# Designing a minibinder for a DUF4156 domain protein

The surface our binder covers is a patch of strands and loops on a DUF4156 domain-containing protein from Methylococcales. It mixes exposed hydrophobic side chains with charges of both signs. The binder is a helical protein of 88 residues. All structures and outcomes here come from computation, not experiment.

Target sequence: MQFTAIRRLAAALALTAPLAGCSFVDLTPGGDKVRVLSLNEVGRCTLLGRVSSNTKASIGFIARSKEAVQEEVNRLSRNNAADMHGDTIVPLGPLIDGEQGFNVYRCINP

Starting binder sequence: DYIEELKRVIPEAVEEGLKNGALFPAAYYEYVEEKLERLKEQGEEELYEIKKEVYREMGRYYFERYLEENPDDEEARRYYEKFKELLA

Structure prediction before any mutation:
Amino acid sequence: MQFTAIRRLAAALALTAPLAGCSFVDLTPGGDKVRVLSLNEVGRCTLLGRVSSNTKASIGFIARSKEAVQEEVNRLSRNNAADMHGDTIVPLGPLIDGEQGFNVYRCINP
Amino acid sequence: DYIEELKRVIPEAVEEGLKNGALFPAAYYEYVEEKLERLKEQGEEELYEIKKEVYREMGRYYFERYLEENPDDEEARRYYEKFKELLA
């Protein structure tokens, strides 16, 4: 009885893992070259602008993992930064409800 | 309640951001201002009010924690006053 319940729970967790623990956003080739740094690491860089990225923090009533949501927001922001010809993004506050803002910088050849 | 759930996680989220160096108060103020203006321009009145309340609580925690660690940062103190006016 207890072993059957554990196997069913593990199977349910495995079935939801791609949605809860995986990103729905692919990095573009440009986005793959964009770094995530802190504000004190970009003092020599040129500020290009800002992006706000968001994704769903839940699928229905199932909360997505914070790590998956963070990775997805990072990928969205890195892709958008590359479209602005940026090479670096810096978070402008915490991740809340699947949303986070970023400054976009050019640090290489600023 | 959706807003109360968000408020519950704010301290942990802000402390994590502080550890990771996401701490330039002027840039944060400008981001919040731009976000709220965009929502207003898009006619998202309900979402605007929700985000205003969340940003008010998140920003208060963030600015107060930042100024506790950086008490001599007068520019940050000026931006905190502007932030409070923005979200009044």

On the target, P91, L92, G93, P94 and I96 form a largely nonpolar stretch, with L39 nearby. R50 and K66 supply positive charge, D97 and E99 negative charge, and S52 a hydroxyl. Every swap is made in the binder, and each design is compared with the baseline, the best design so far.

## 1. A22→M/I50→F/V54→L

After A22→M/I50→F/V54→L, the binder is predicted to bind tighter. In the binder's loop, M22 rests on target P91, as alanine did. In helix 3, L54 packs against target I96, which valine only grazed, and F50 brushes target D97, where isoleucine had no lasting contact. Larger nonpolar side chains plausibly fill the interface better, though no single swap can be credited. All three enter the baseline.

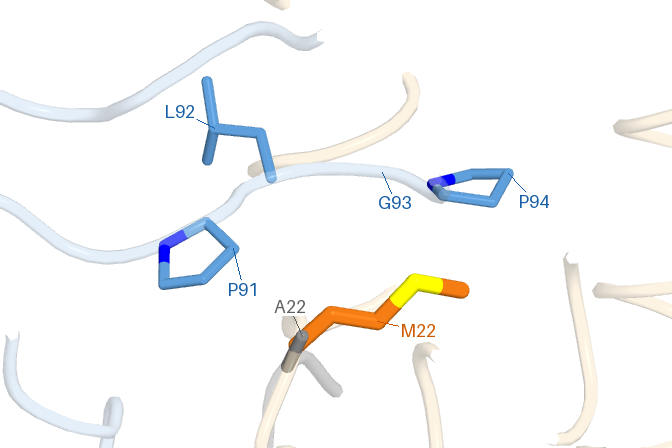
A22→M beside target P91, G93 and P94, with the old side chain gray, the new one orange and the target's residues blue. Only one of the repeated predictions is pictured each time, with dashes for its possible hydrogen bonds; the text counts only contacts that most of the models share.

## 2. Y2→N/M22→Y/Y31→K

If Y2→N/M22→Y/Y31→K goes ahead, the baseline is predicted to remain by far the better binder. The variant has no reliable docked position, so we reason from the old contacts. Binder Y2 hydrogen-bonds to target D97, and M22 lies on target P91. Y31, in helix 2, hydrogen-bonds to target S52 and covers L92 and G101. Lysine there would trade a ring for a positive charge near target R50, one possible cause among several.

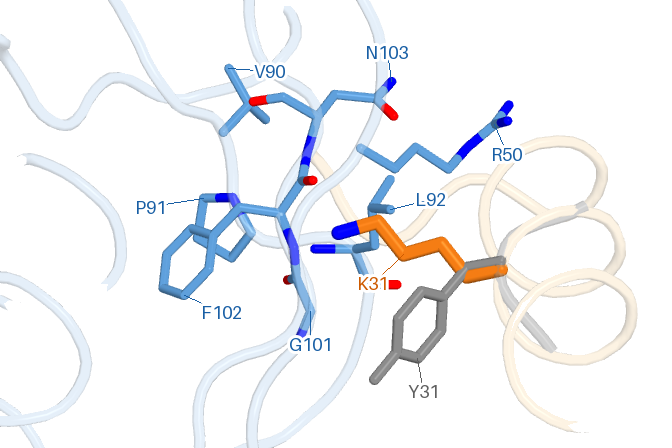
Y31→K, laid onto the earlier design's pose, near target R50, L92 and G101.

## 3. L23→S

Our calculations indicate that L23→S strongly disfavors complex formation. In the baseline, this loop leucine sits against target G93; with serine, the binder cannot be placed with confidence. Glycine leaves its backbone open to a nonpolar neighbor, and a small polar side chain probably covers it poorly or fails to support the binder's loop. L23 stays.

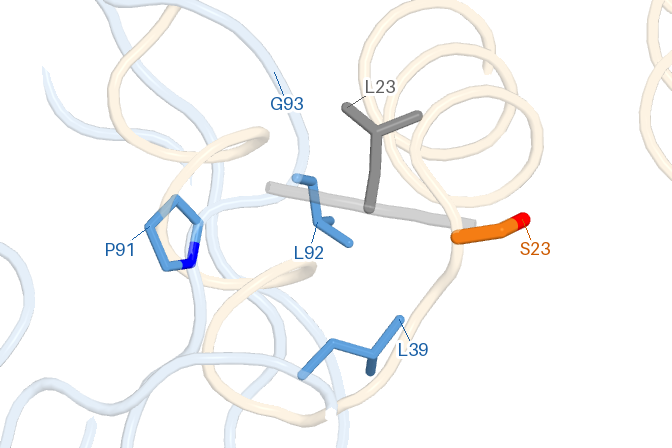
L23→S, laid onto the earlier design's pose, near target L39, L92 and G93.

## 4. E12→Y/F24→D/Y31→F

The binder bearing E12→Y/F24→D/Y31→F is predicted to perform like the baseline. In helix 1, Y12 gives up the salt bridge to target K66. In the loop, D24 still touches target L39. F31 loses the hydrogen bond to target S52 but keeps its ring on L92 and G101. Unless the swaps offset one another, neither lost polar contact seems essential. The baseline is unchanged.

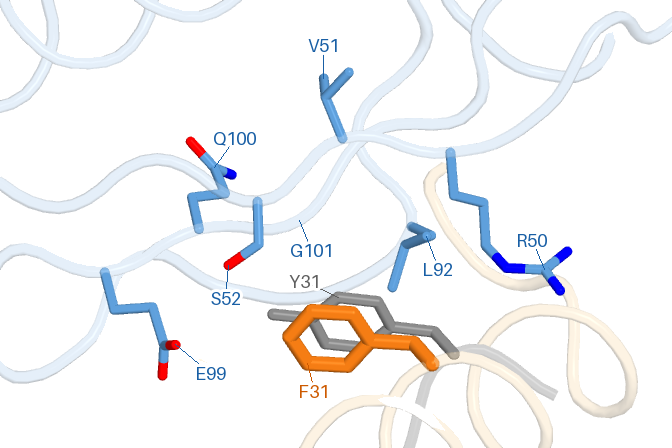
Y31→F among target S52, L92, E99 and G101.

## 5. E12→D/F24→Y/Y28→F

After E12→D/F24→Y/Y28→F, the binder is expected to bind much more loosely. No trustworthy complex emerges. The swaps shorten the acid that pairs with target K66, add a hydroxyl to the ring on target L39, and remove one from the helix 2 ring on target G93. Each looks conservative, and the old contacts do not explain so large a loss. None is kept.

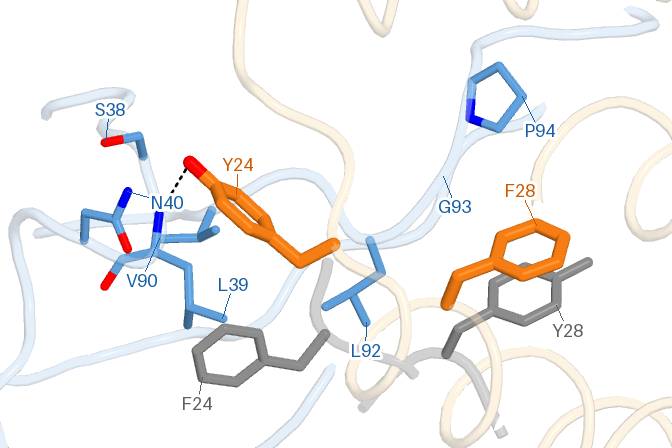
F24→Y and Y28→F near target L39, L92, G93 and P94.

## 6. L23→F/E57→D

If L23→F/E57→D goes ahead, the baseline is expected to be outperformed. F23 loses the leucine's contact with target G93 and finds no stable replacement, while position 57, in helix 3, has no persistent target contact with either acid. However, binder Y62 now packs on target P94, a favorable pairing of aromatic ring and proline. The benefit may therefore be indirect. Both swaps join the baseline.

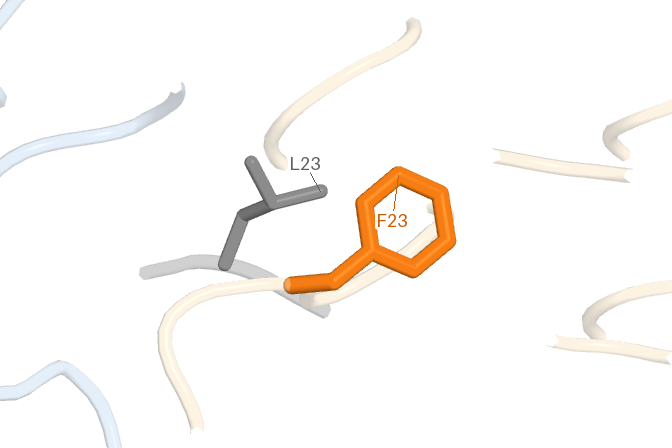
L23→F, with the old binder laid onto the new pose and no target residue close enough to be drawn.

## 7. Y2→V

Our calculations indicate that Y2→V strongly disfavors complex formation. At the start of helix 1, the tyrosine both lies against target D97 and hydrogen-bonds to it. Valine is short and has no side-chain donor, and the modelled docking becomes uncertain. This lone swap suggests that reach, a hydrogen bond or both matter here. We keep Y2.

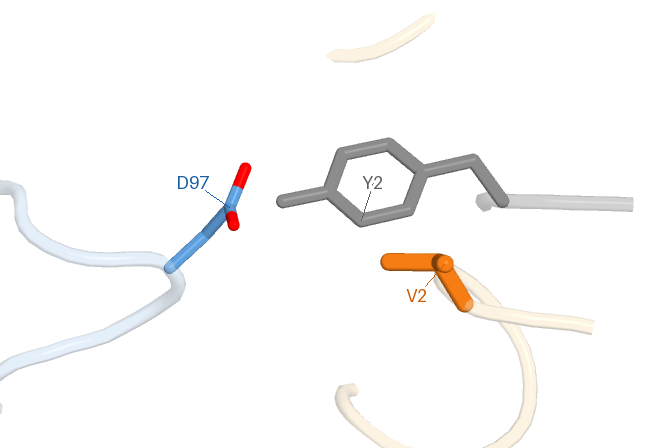
Y2→V beside target D97.

## 8. M22→A/F24→N/K51→Y

The binder bearing M22→A/F24→N/K51→Y is predicted to fall far short of the baseline. Its placement is unresolved. The swaps shrink the side chains on target P91 and L39 and remove the salt bridge from binder K51, in helix 3, to target E99. Tyrosine cannot replace that positive charge, but we cannot separate this loss from the loop changes. The baseline stands.

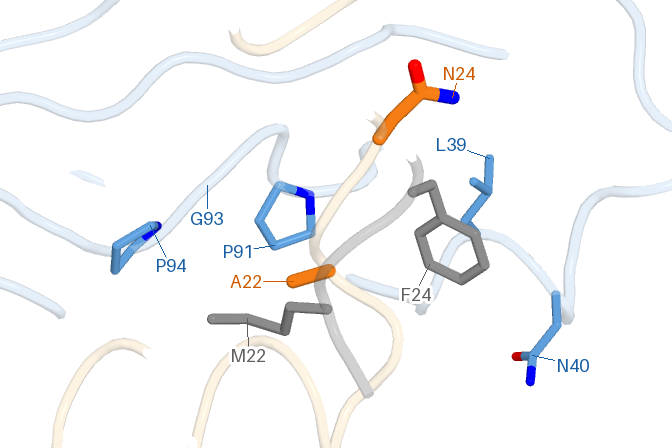
M22→A and F24→N near target L39, P91 and P94.

## 9. A13→M/F24→W/A27→Y

After A13→M/F24→W/A27→Y, the binder is predicted to bind far more loosely. In the baseline, A13 of helix 1 fits against target P94 and I96, F24 meets target L39, and A27 of helix 2 skims target L39 and L92. All three side chains grow, so crowding is a reasonable guess, although there is no dependable complex to inspect. The swaps are dropped.

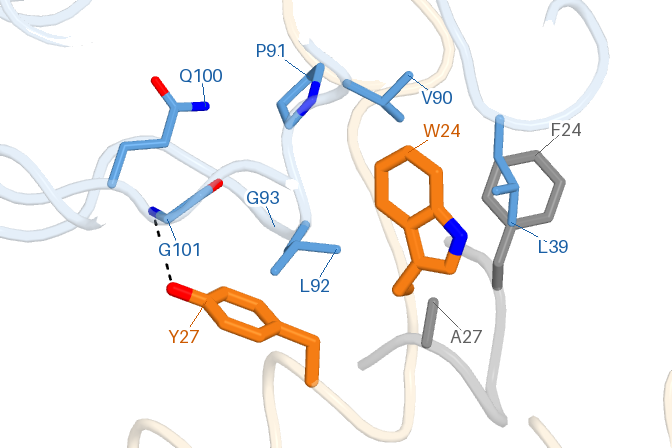
F24→W and A27→Y near target L39, P91 and L92.

## 10. L6→M/F24→I/E30→D

If L6→M/F24→I/E30→D goes ahead, the baseline is expected to stay well ahead as a binder. The model settles on no clear arrangement. Binder L6, in helix 1, had packed on target D97, and F24 on target L39. E30, in helix 2, had formed a salt bridge with target R50. Aspartate keeps the charge but may lack the reach, though either other swap could be responsible. Nothing carries forward.

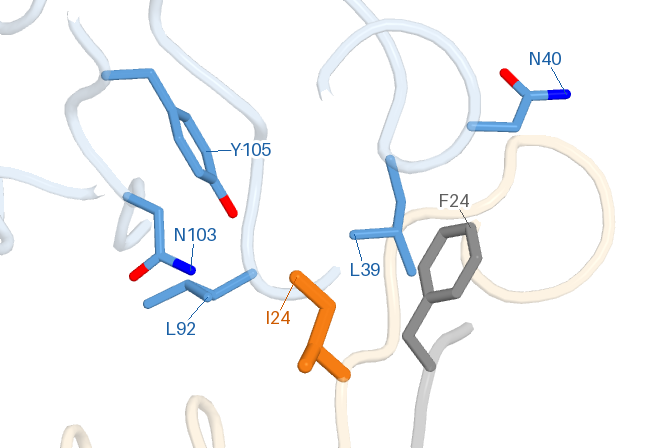
F24→I near target L39, L92 and N103.

## 11. Y2→Q/Y31→L/E34→Q

Our calculations indicate that Y2→Q/Y31→L/E34→Q heavily disfavors complex formation. The binding geometry is left in doubt. The binder loses its ring on target D97, its ring across target R50, S52, L92 and G101, and a helix 2 charge that pairs with R50. Design 7 already suggests that losing Y2 could suffice, so we learn little about the other positions. The baseline holds.

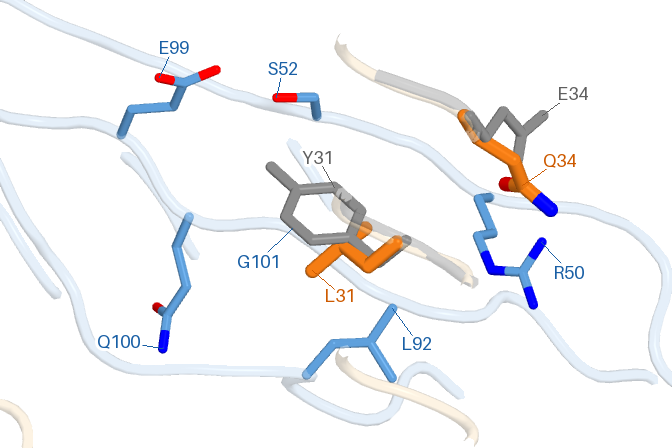
Y31→L and E34→Q, laid onto the earlier design's pose, near target R50, S52 and L92.

## 12. Y31→M

The binder bearing Y31→M is predicted to underperform the baseline by a wide margin. Tyrosine spreads over target R50, S52, L92 and G101 and hydrogen-bonds to S52; methionine yields no convincing complex. Since phenylalanine is tolerated in design 4, the broad, flat ring probably matters more than the hydroxyl. A flexible nonpolar chain seems a poor substitute, and Y31 stays.

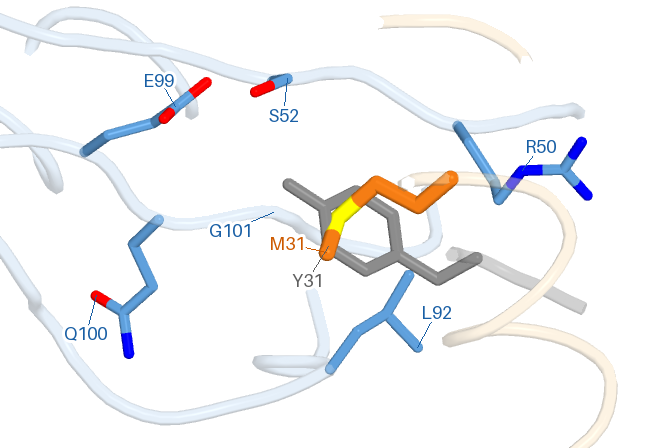
Y31→M among target R50, S52, L92 and G101.

## 13. Y62→F

After Y62→F, the binder is expected to bind much more loosely. This helix 3 tyrosine rests on target P94, and without its hydroxyl the binder has no well-defined position. Phenylalanine should still be able to pack on proline, so that contact does not explain the result. The hydroxyl may serve a polar role nearby or within the binder. Y62 is retained.

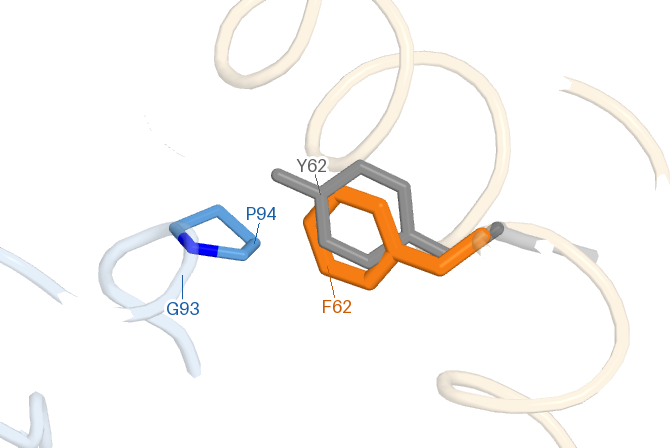
Y62→F beside target G93 and P94.

## 14. M58→T

If M58→T goes ahead, the baseline is predicted to be surpassed. In helix 3, threonine touches target P94 and I96 just as methionine did. Elsewhere, binder Y31 and Y55 gain hydrogen bonds to target E99, and Y28 gains contact with target G93, while A13 leaves target P94. The smaller side chain may let the helices settle more favorably. T58 enters the baseline.

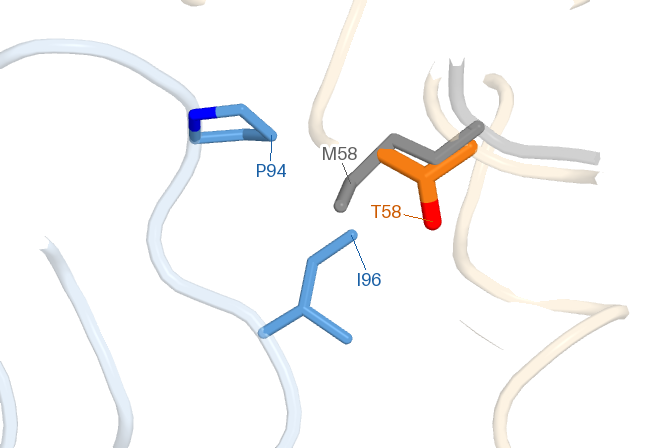
M58→T against target P94 and I96.

## 15. A27→G/Y31→W/R78→E

Our calculations indicate that A27→G/Y31→W/R78→E favors complex formation. W31 keeps the hydrogen bond to target S52 and packs on S52, L92, E99 and G101, though the tyrosine's bond to E99 and packing on R50 disappear. G27 only skims target R50 and L92, and position 78, in helix 4, has no lasting target contact before or after.

Binder M22 now also reaches target L37 and S38, and F23 meets target L92. Meanwhile, binder A13 and T58 leave target I96, and K35 no longer packs on target S52. The larger ring fits the apparent preference for aromatics, and glycine may give it room, but the effects are not isolated. All three swaps are kept.

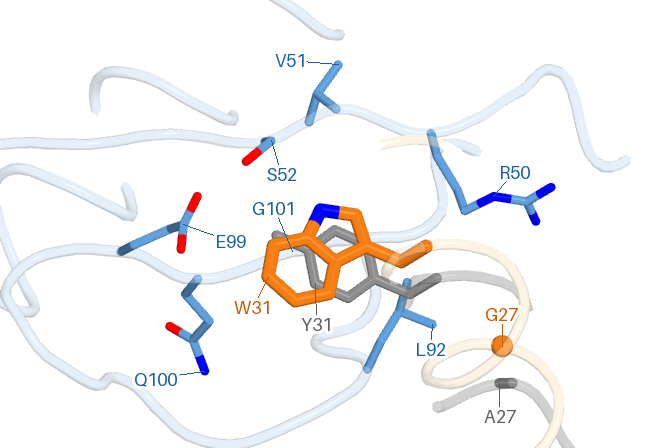
Y31→W and A27→G near target R50, S52, L92 and E99.

## 16. F23→M/F24→N/R60→L

The binder bearing F23→M/F24→N/R60→L is predicted to outperform the baseline. F23 had come to lie on target L92, G93 and P94, whereas M23 only brushes target L39 and L92. N24 preserves the phenylalanine's packing on those two leucines. Position 60, in helix 3, makes no steady target contact either way.

Binder W31 gains packing on target R50 as E30 loses it, and Y62 picks up contact with target P94. A slimmer loop may help these rings seat. N24 also appears in design 8, so that loss probably reflects the accompanying swaps or the earlier background. This variant becomes the baseline.

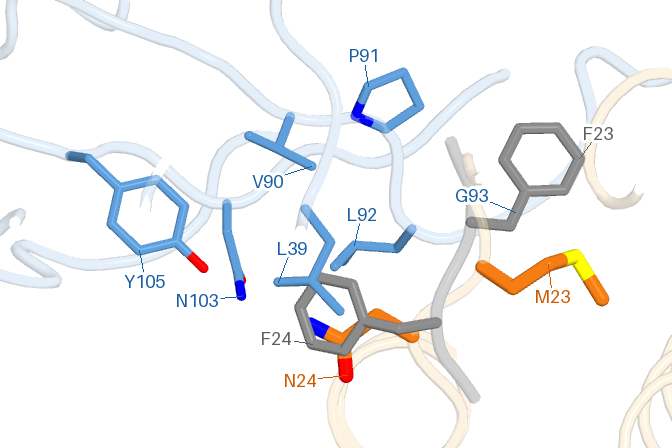
F24→N and F23→M near target L39, L92 and G93.

## 17. E12→F/N24→E/W31→Q

After E12→F/N24→E/W31→Q, the binder is predicted to bind far more loosely. It shifts on the target, and F12 loses a faint contact with target K66. E24 keeps target L39 and hydrogen-bonds to N103 but leaves L92. Q31 touches target R50 and L92 and bonds to the V51 backbone, giving up S52, E99 and G101. Binder M22 also leaves target L37 and S38, and Y62 leaves target P94. New hydrogen bonds apparently cannot repay the lost packing, and we keep the baseline.

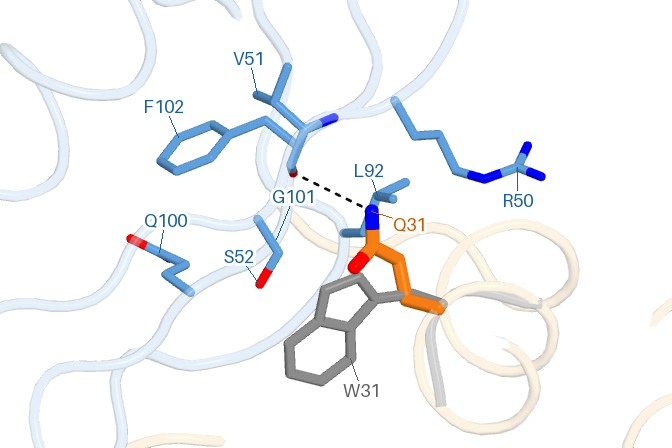
W31→Q near target R50, V51, S52 and L92.

## 18. G21→N

If G21→N goes ahead, the baseline is expected to be matched as a binder. The loop glycine just grazes target S38 and L39. Asparagine hydrogen-bonds to target N40, but binder M22 loses its contact with target L37. The changes may cancel, or a bond at this edge may add little over bonding to water. G21 stays.

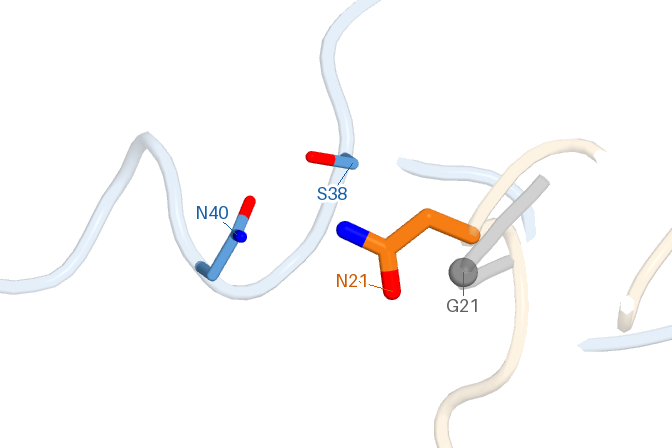
G21→N beside target S38 and N40.

## 19. M22→F/N24→L/W31→L

Our calculations indicate that M22→F/N24→L/W31→L strongly disfavors complex formation. F22 keeps only target P91, L24 only target L39, and L31 only target L92 and G101, without the bond to S52. Binder Y28 leaves target L92, and Y62 loses both target G93 and its hydrogen bond to the L92 backbone. Binder A13 and T58 regain target I96, and E30 packs on target R50 again, but this seems too little compensation. Hydrophobicity without the matching shape appears insufficient, and the swaps are discarded.

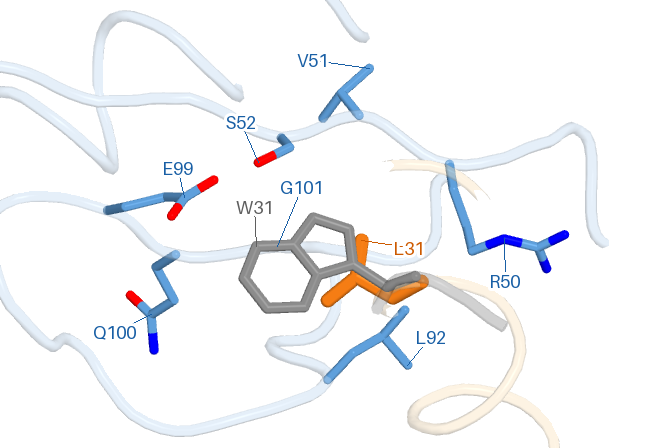
W31→L among target R50, S52, L92 and G101.

## What this target wants from a binder

The best overall is design 16, which has a confidently modelled interface and is predicted to bind far better than the start. It carries A22→M/L23→M/F24→N/A27→G/Y31→W/I50→F/V54→L/E57→D/M58→T/R60→L/R78→E.

Its sequence: DYIEELKRVIPEAVEEGLKNGMMNPAGYYEWVEEKLERLKEQGEEELYEFKKELYRDTGLYYFERYLEENPDDEEAREYYEKFKELLA

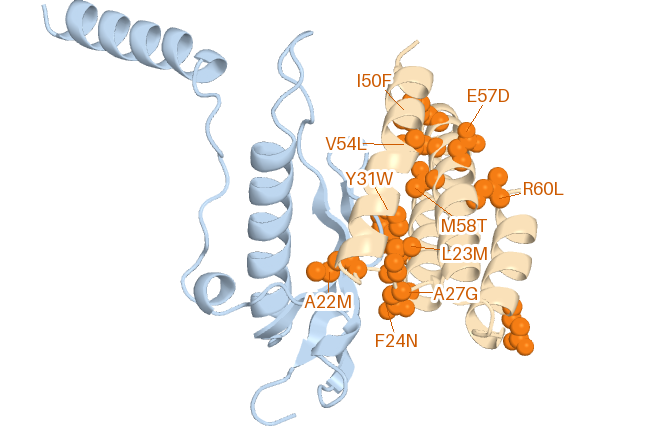
The whole final complex, with the target pale blue, the binder pale orange and the side chains that differ from the start as orange spheres.

The predictions favor an aromatic residue at binder position 31, covering target R50, S52, L92, E99 and G101, with tryptophan in the best design. They favor tyrosine at binder position 2, against target D97, and at 62, on target G93 and P94. In the final model, Y62 bonds to the target's L92 backbone, which may explain why its hydroxyl matters.

Around these rings, the best design places M22 on target L37, S38 and P91, N24 on L39 and L92, Y28 on L92 and G93, L54 on I96, and the compact T58 on P94. Position 23 appears to need a sizable nonpolar side chain. Binder E30 and E34 pair with target R50, E16 with target K66, and K35 and K51 with target E99, which also accepts a hydrogen bond from binder Y55. These charges are complementary, though none is tested alone.

The predictions argue most directly against methionine at binder position 31, valine at 2, serine at 23 and phenylalanine at 62. More tentatively, they favor avoiding any nonaromatic residue at 31, simultaneous added bulk at 13, 24 and 27, and new hydrogen bonds that come at the cost of packing.